# An antibody Fv against a DUF2922 domain-containing protein

The target is a DUF2922 domain-containing protein from Enterococcus asini: MKKLRMTFLDSEGKRRNLEPRLTADNLPELTVRDCMNVLRDLNLFEKDDVKLYDQVKEAKYIETIETPIFED

The starting Fv, numbered sequentially along each chain, is: VH: QVQLVQSGGGLVQPGGSLRVSCAASGFKLKNHVMDWVRQAPGKGFEWVGRSVSRRSGVTTEYAASVRGRFTISRHTSEDLLYLELNTVKTEDTAVYFCARVFFDLEYVPGLLGIFDIWGQGTMVTVSS VL: DIQMTQSPSSVSASVGDRVIITCRASQGINEFLAWYQQKPGRAPRLLIYDASTLQSGVPSRFSGRGSGTEFTLTINSLQPEDFATYYCQQYLQKPPTFGGGTKVEIK

Modelled complex:
């Protein structure tokens, strides 16, 4: 099962992840960047004077593969 | 209780200017992406532009058909959104809607332009 | 820009009928498709997003399906308040673009 992970740097330079519900596993780069740019620009995401989504850093798909050895 | 109430508009000659206003109630503009969308008489919809309030200033985007001629602005503390139409052409004749972009952290793709709240529309007629 | 094509442009139907409206995208848009209802002189109303998810307050007689390039809106058992124009809209890529509309008229 693939997950989309969007990674930002907060205003203190720490990494912050956001993993929205996945509706596609082949989103174009520009589509993901456009979503992240909006999140960076919105005024909603601040905690203790730290802006959580301050810089767009990376986005990637994460896939977990389970290979059964045996099941009873 | 959540609504967008529009005002302004009317008749304008080609090359002229006018402003359409949009007032939000039941929510704060500073927390939302807001777009303008227009509908020519008897036609479908065309996206016009977008605004996002930042801590300082506003980020804006425009459709190619209006870029350089239209300006989106906000009076954020008053929950007011504006569309200024300049150097208008007859093809700008339409009902102009302000619209709130859908927002949910579990469904971030909605930020690309699903519109969950619309204003009532403002008719702009460009005629000689 | 992604072009959205709706068919039919209009349909005449009676109360109780099942109505199916089709929307096609010029390229794959996954499930990034919304449906709106608009009555004359009124603002549109969001019915469906994510191709098949009903917006809060929308009657269950409305349903959506599809992915990629082909999508349908179905109205089961048409009601008097459902006579309106319906629009699809993609939001995979900027600019968001709309279909030309399908007018559902009383027969």

All structures here are computer models, and every effect on binding is predicted from them rather than measured.

## CDR-L3 and CDR-H1

Light Leu92Asn is predicted to be deleterious, so the starting design remains the current lead. The leucine's backbone hydrogen-bonds to target Thr31, whereas the asparagine only grazes that helical residue. A polar amide may suit this CDR-L3 site less well than a nonpolar side chain.

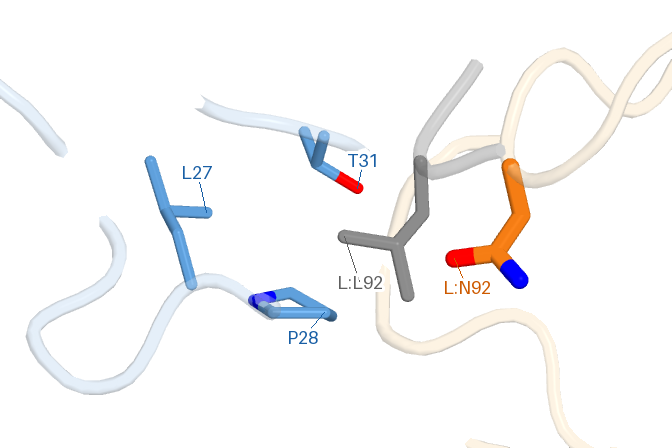
Light Leu92Asn near target Leu27, Pro28 and Thr31, with the old side chain gray, the new one orange and the target's residues blue. The close-ups each come from a single predicted structure, whose polar contacts are dashed; the discussion ignores those that don't recur across predictions.

Heavy His32Ile is also predicted to be deleterious and is dropped. Both side chains only brush target Leu42, but heavy Ser53 loses its backbone hydrogen bond to target Asn43. Any cost is probably indirect, arising from how CDR-H1 supports its neighboring loop.

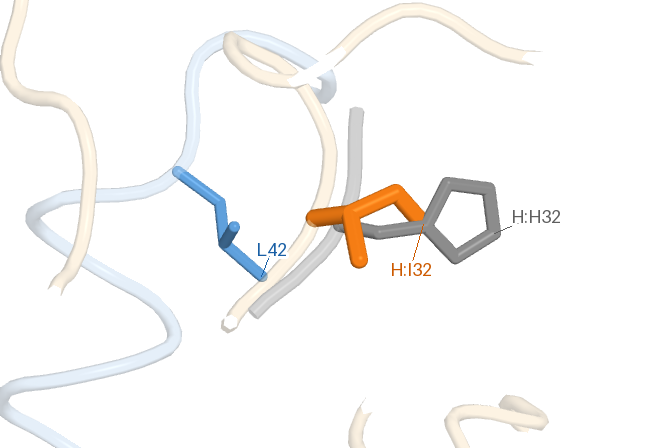
Heavy His32Ile beside target Leu42.

## CDR-H2 and CDR-H3 along the target helix

Heavy Val52Ile/Phe103Val is predicted to be beneficial and becomes the current lead. In CDR-H2, the longer isoleucine keeps valine's contacts with target Asp41 and Leu42 and also reaches Val38. In CDR-H3, the smaller heavy Val103 largely withdraws from target Leu44 and Phe45, while heavy Pro109 settles against target Leu22. Fuller nonpolar packing on the helix is a plausible gain, though neither edit is tested alone.

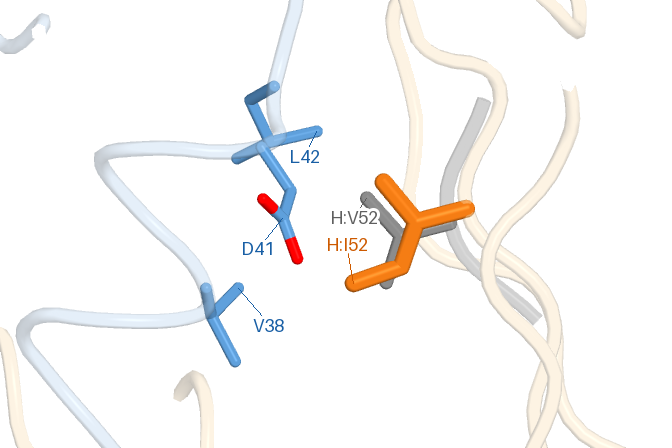
Heavy Val52Ile with target Val38, Asp41 and Leu42.

For heavy Thr59Asp, the predicted effect is strongly deleterious, and threonine stays. Its hydrogen bond to target Asp41 gives way to a close approach of two negative charges. Repulsion probably disturbs CDR-H2 more widely, since heavy Ile52 leaves target Leu42 and heavy Arg55 loses its backbone hydrogen bond to target Asn43.

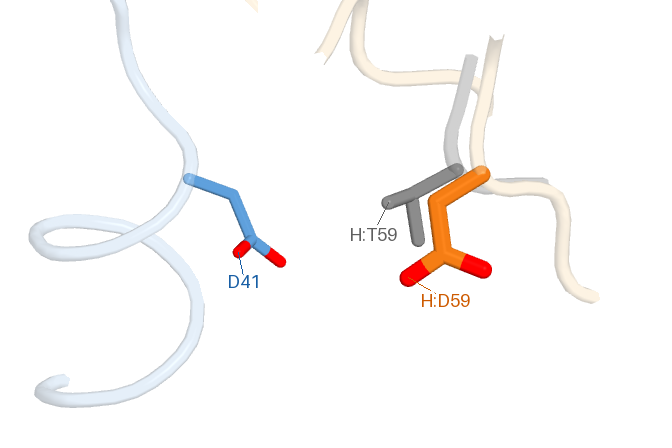
Heavy Thr59Asp beside target Asp41.

Heavy Leu105Tyr is predicted to be deleterious and is set aside. Leucine lies against both Leu18 and Phe45 of the target, but tyrosine keeps only Phe45. The rigid ring with its polar tip seems to fit this nonpolar patch less well.

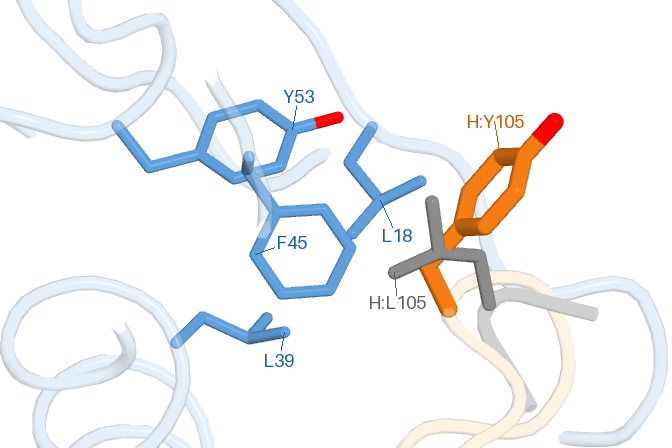
Heavy Leu105Tyr among target Leu18, Leu39, Phe45 and Tyr53.

Heavy Thr59Leu yields a variant predicted to be deleterious, leaving the current lead unchanged. Leucine rests against target Asp41 but cannot replace threonine's hydrogen bond. The cost is smaller than with aspartate, which suggests that a like charge does harm beyond the loss of a polar partner.

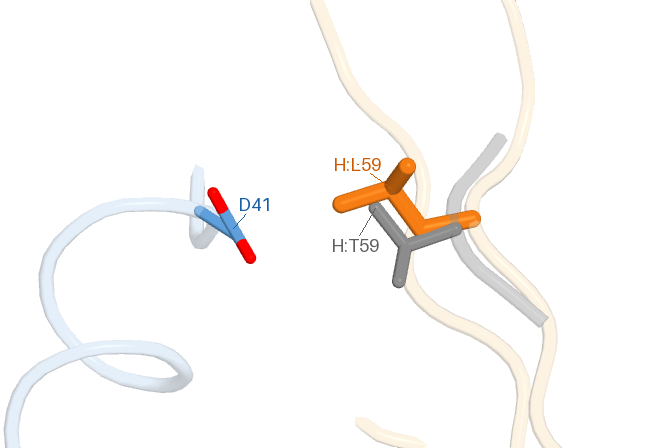
Heavy Thr59Leu beside target Asp41.

The pair heavy Lys30Ala/Leu112Asn is predicted to be deleterious and is not kept. The backbone hydrogen bond from heavy position 30 to target Asn43 disappears. Heavy Asn112 only skims target Thr31, Asp34 and Cys35, where leucine sat firmly against the latter two. Either loss could account for the result.

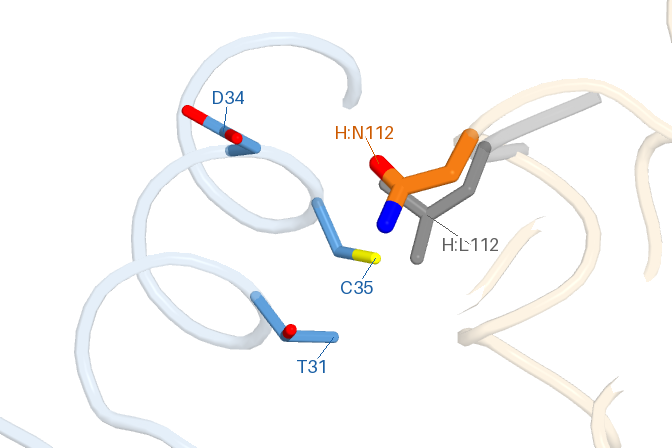
Heavy Leu112Asn with target Thr31, Asp34 and Cys35.

Heavy Ile52Ser/Leu111Val is predicted to be strongly deleterious and is discarded. Serine keeps target Asp41 but gives up Val38 and Leu42, while valine retains target Val38 and trades Leu39 for Cys35. Heavy Arg55 also loses its salt bridge to target Glu46. Shortening two side chains probably leaves the helix's nonpolar face poorly covered.

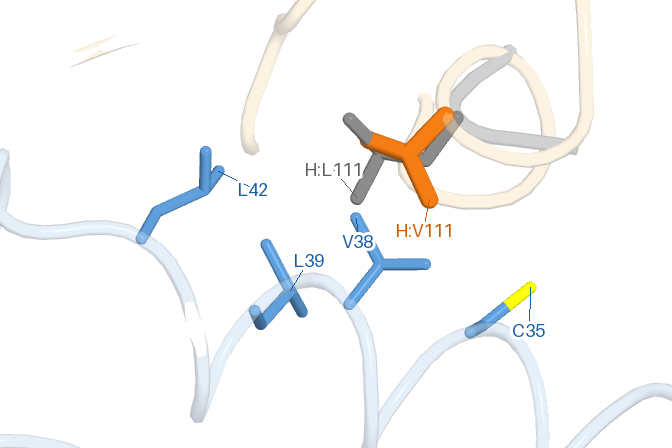
Heavy Leu111Val with target Cys35, Val38, Leu39 and Leu42.

Combining heavy Leu111Ile with light Asn30Gln is predicted to be deleterious, so neither is retained. Isoleucine preserves the contacts with target Val38 and Leu39 and adds Cys35, although heavy Val108 loses target Leu39. In CDR-L1, glutamine hovers over the target loop from Ala24 to Pro28 without asparagine's packing on Ala24. The cost could come from either chain.

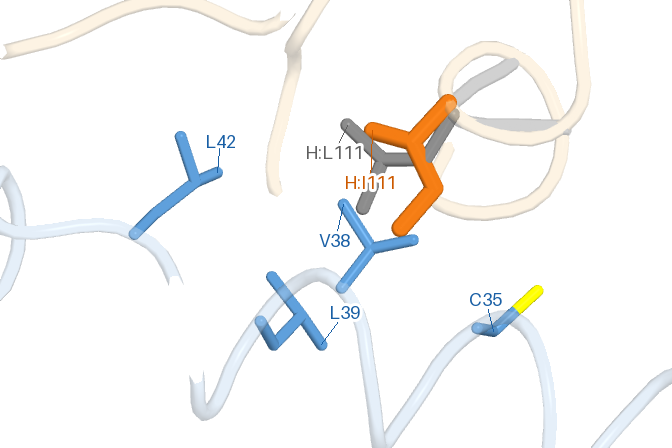
Heavy Leu111Ile with target Cys35, Val38, Leu39 and Leu42.

## CDR-H1, CDR-H2 and the flanking target loops

Heavy His32Val/Arg50Phe is predicted to be deleterious and goes no further. Valine, like histidine, only brushes target Leu42, and phenylalanine loses arginine's faint contact with target Val38. These small changes explain little. Heavy Val108 and Pro109 lose target Leu39 and Leu22, respectively, hinting at an indirect shift of CDR-H3.

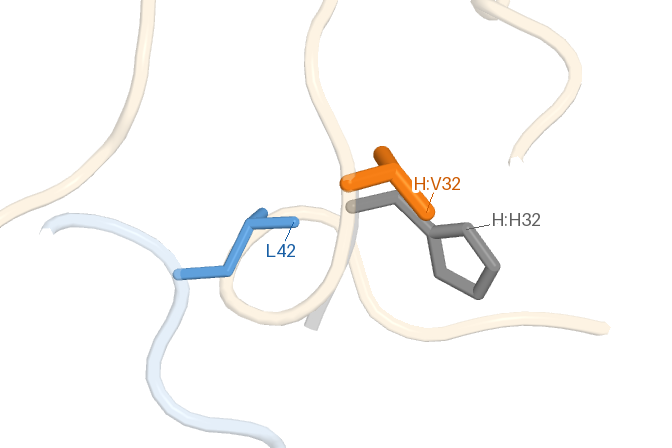
Heavy His32Val beside target Leu42.

With heavy Val103Glu/light Asn30Met, the predicted effect is deleterious, and the current lead stands. Glutamate exchanges valine's slight contacts with target Leu44 and Phe45 for a slight one with Leu42. Methionine moves from target Ala24 to Asn26 and Pro28. A charge in such nonpolar surroundings may be costly, but the two edits cannot be separated.

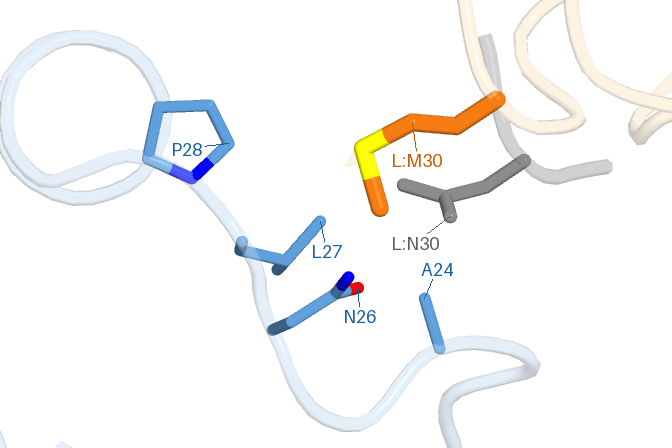
Light Asn30Met with target Ala24, Asn26, Leu27 and Pro28.

Heavy Ile52Pro/Thr59Trp is predicted to be strongly deleterious and is abandoned. Neither new residue holds a steady contact, so the packing on target Val38, Asp41 and Leu42 and the threonine's hydrogen bond all vanish from these positions. Heavy Ser53 and Arg55 also lose their backbone hydrogen bonds to target Asn43. A constrained proline and a bulky indole probably reshape CDR-H2, and new contacts nearby do not compensate.

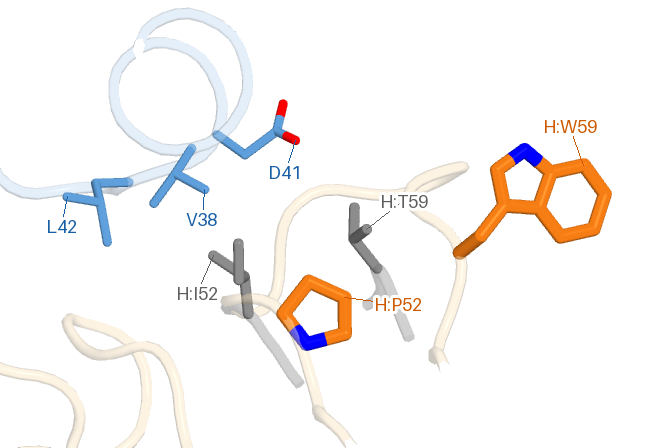
Heavy Ile52Pro/Thr59Trp near target Val38, Asp41 and Leu42.

## The CDR-H3 tip and CDR-L3

Heavy Pro109Phe/light Pro96Leu is predicted to be beneficial, and both edits enter the current lead. Heavy Pro109 rested only on target Leu22, whereas phenylalanine also reaches Met6, Pro20, Leu27 and Cys35, spanning strand, loop and helix. Light position 96 has no steady target contact in either form. The ring filling a hydrophobic pocket is the likelier explanation, though an indirect light-chain effect remains possible. The gain comes despite heavy Thr59 losing its hydrogen bond to target Asp41.

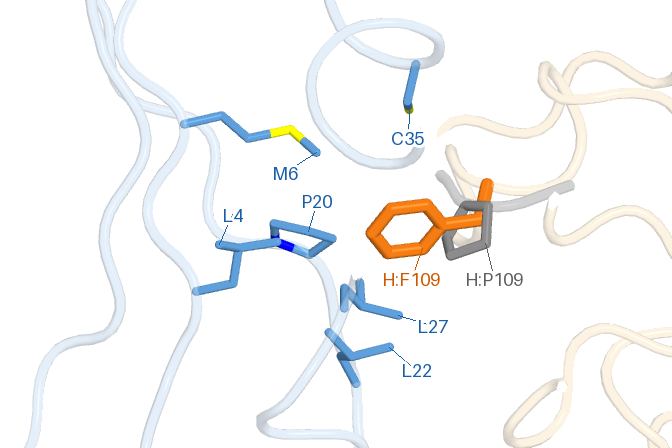
Heavy Pro109Phe among target Leu4, Met6, Pro20, Leu22, Leu27 and Cys35.

Heavy Leu112Asn/light Leu92Val is predicted to be deleterious and is not adopted. Light Val92 keeps leucine's contacts with target Pro28 and Thr31. Heavy Asn112 hydrogen-bonds to the backbone of target Thr31 and Cys35 but no longer lies against Asp34. These bonds may not repay the cost of removing an amide from water, although Leu112Asn is never tested alone.

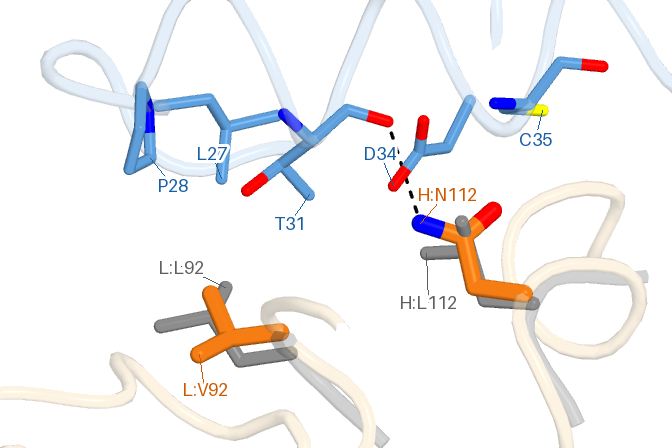
Heavy Leu112Asn/light Leu92Val with target Leu27, Pro28, Thr31, Asp34 and Cys35.

Light Leu92Pro is predicted to be beneficial and joins the current lead. Proline gives up the packing on target Pro28 and the backbone hydrogen bond to Thr31, which it now only grazes. Light Lys94 also loses its salt bridge to target Asp34. These local losses do not explain an improvement. Proline may instead stiffen CDR-L3 in a way that helps CDR-H3 settle, since heavy Val103 gains target Phe45 and heavy Leu105 gains target Leu18 and Leu39.

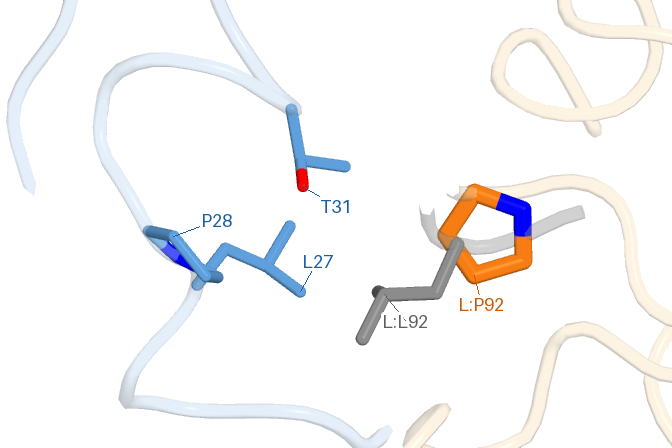
Light Leu92Pro near target Leu27, Pro28 and Thr31.

## CDR-L1 and the heavy-chain loops

The variant heavy Ser53Asn/light Glu31Arg is predicted to be deleterious and is dropped. Heavy Asn53 keeps the backbone hydrogen bond to target Asn43. Light Arg31 still lies against target Thr23 but loses glutamate's hydrogen bonds to the backbone of Thr23 and Ala24. A carboxylate can accept bonds from backbone amides and arginine cannot, which may explain part of the cost. Heavy Arg55 also loses its salt bridge to target Glu46.

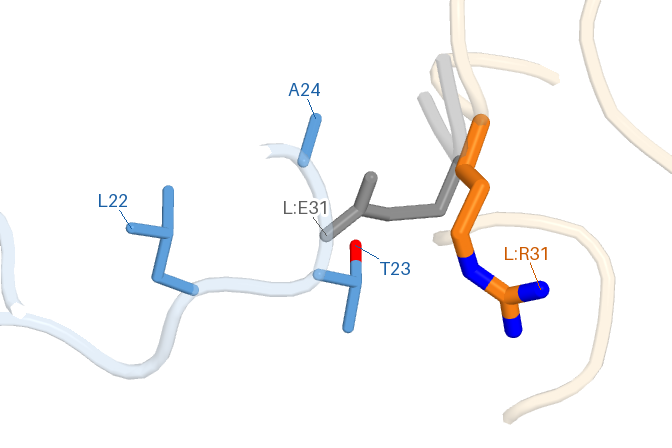
Light Glu31Arg with target Leu22, Thr23 and Ala24.

Heavy Phe109Leu/light Glu31Arg is predicted to be strongly deleterious, and the current lead is retained. In this lead, phenylalanine contacts target Leu4, Met6, Leu22, Leu27, Thr31, Val32 and Cys35, of which leucine keeps only Cys35. Light Arg31 makes no steady target contact. The preceding variant shares the arginine and loses less, suggesting that an underfilled pocket adds substantially to the damage.

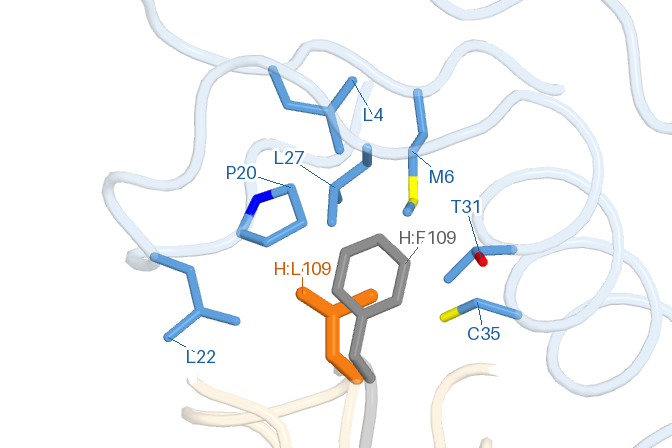
Heavy Phe109Leu among target Leu4, Met6, Pro20, Leu22, Leu27, Thr31 and Cys35.

Heavy Asn31Trp/Val108Leu is predicted to be neutral and is not carried forward. Tryptophan keeps target Leu44 and adds Asn43, while leucine keeps target Met6, Pro20 and Cys35 and trades Leu18 for Leu39. Meanwhile, heavy Lys30 loses its backbone hydrogen bond to target Asn43, and heavy Leu111 leaves target Leu42. Gains and losses appear to cancel.

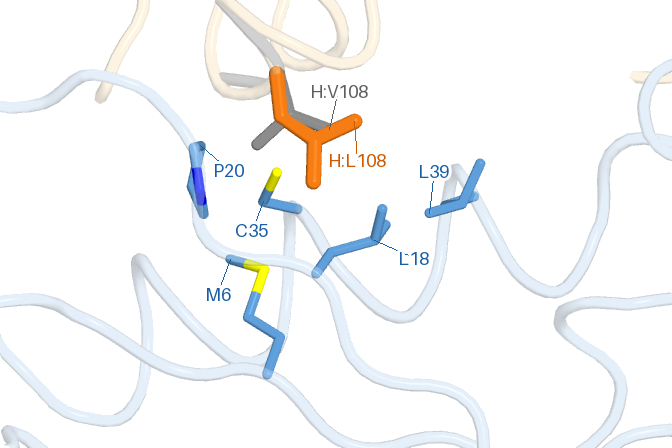
Heavy Val108Leu with target Met6, Leu18, Pro20, Cys35 and Leu39.

## The interface as a whole

The best design carries heavy Val52Ile/Phe103Val/Pro109Phe and light Leu92Pro/Pro96Leu. It is predicted to bind far better than the starting Fv, with a confidently modelled interface.

Its sequence is: VH: QVQLVQSGGGLVQPGGSLRVSCAASGFKLKNHVMDWVRQAPGKGFEWVGRSISRRSGVTTEYAASVRGRFTISRHTSEDLLYLELNTVKTEDTAVYFCARVFVDLEYVFGLLGIFDIWGQGTMVTVSS VL: DIQMTQSPSSVSASVGDRVIITCRASQGINEFLAWYQQKPGRAPRLLIYDASTLQSGVPSRFSGRGSGTEFTLTINSLQPEDFATYYCQQYPQKPLTFGGGTKVEIK

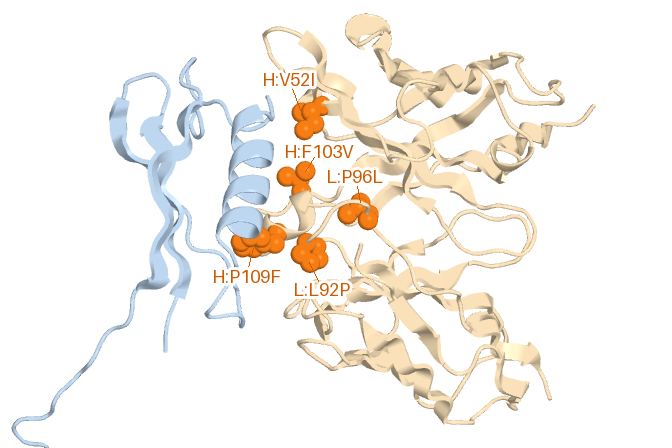
The final complex, with the target pale blue, the binder pale orange and side chains that differ from the start as orange spheres.

The predictions favor a hydrophobic CDR-H3 at the center of the interface. Heavy position 109 appears to need a large aromatic ring for the pocket lined by target Leu4, Met6, Leu22, Leu27 and Cys35. Around it, the models favor aliphatic side chains: heavy Leu105 against target Leu18 and Phe45, heavy Val108 against target Met6 and Pro20, and heavy Leu111, Leu112 and Ile52 along the target helix.

At the edges, the favored design matches polar groups to specific partners. Light Glu31 binds the backbone of target Thr23 and Ala24, and the backbones of heavy Lys30 and Ser53 bind target Asn43. Heavy Arg54, Arg55 and Glu106 form salt bridges with target Asp41, Glu46 and Arg21, respectively. Threonine is preferred at heavy position 59, and proline at light position 92 even though it makes little contact.

The predictions argue most clearly against a negative charge at heavy position 59, facing target Asp41. Paired edits also caution against shrinking heavy Phe109 or Ile52, putting polar side chains at heavy positions 103 or 112, and replacing light Glu31 with arginine.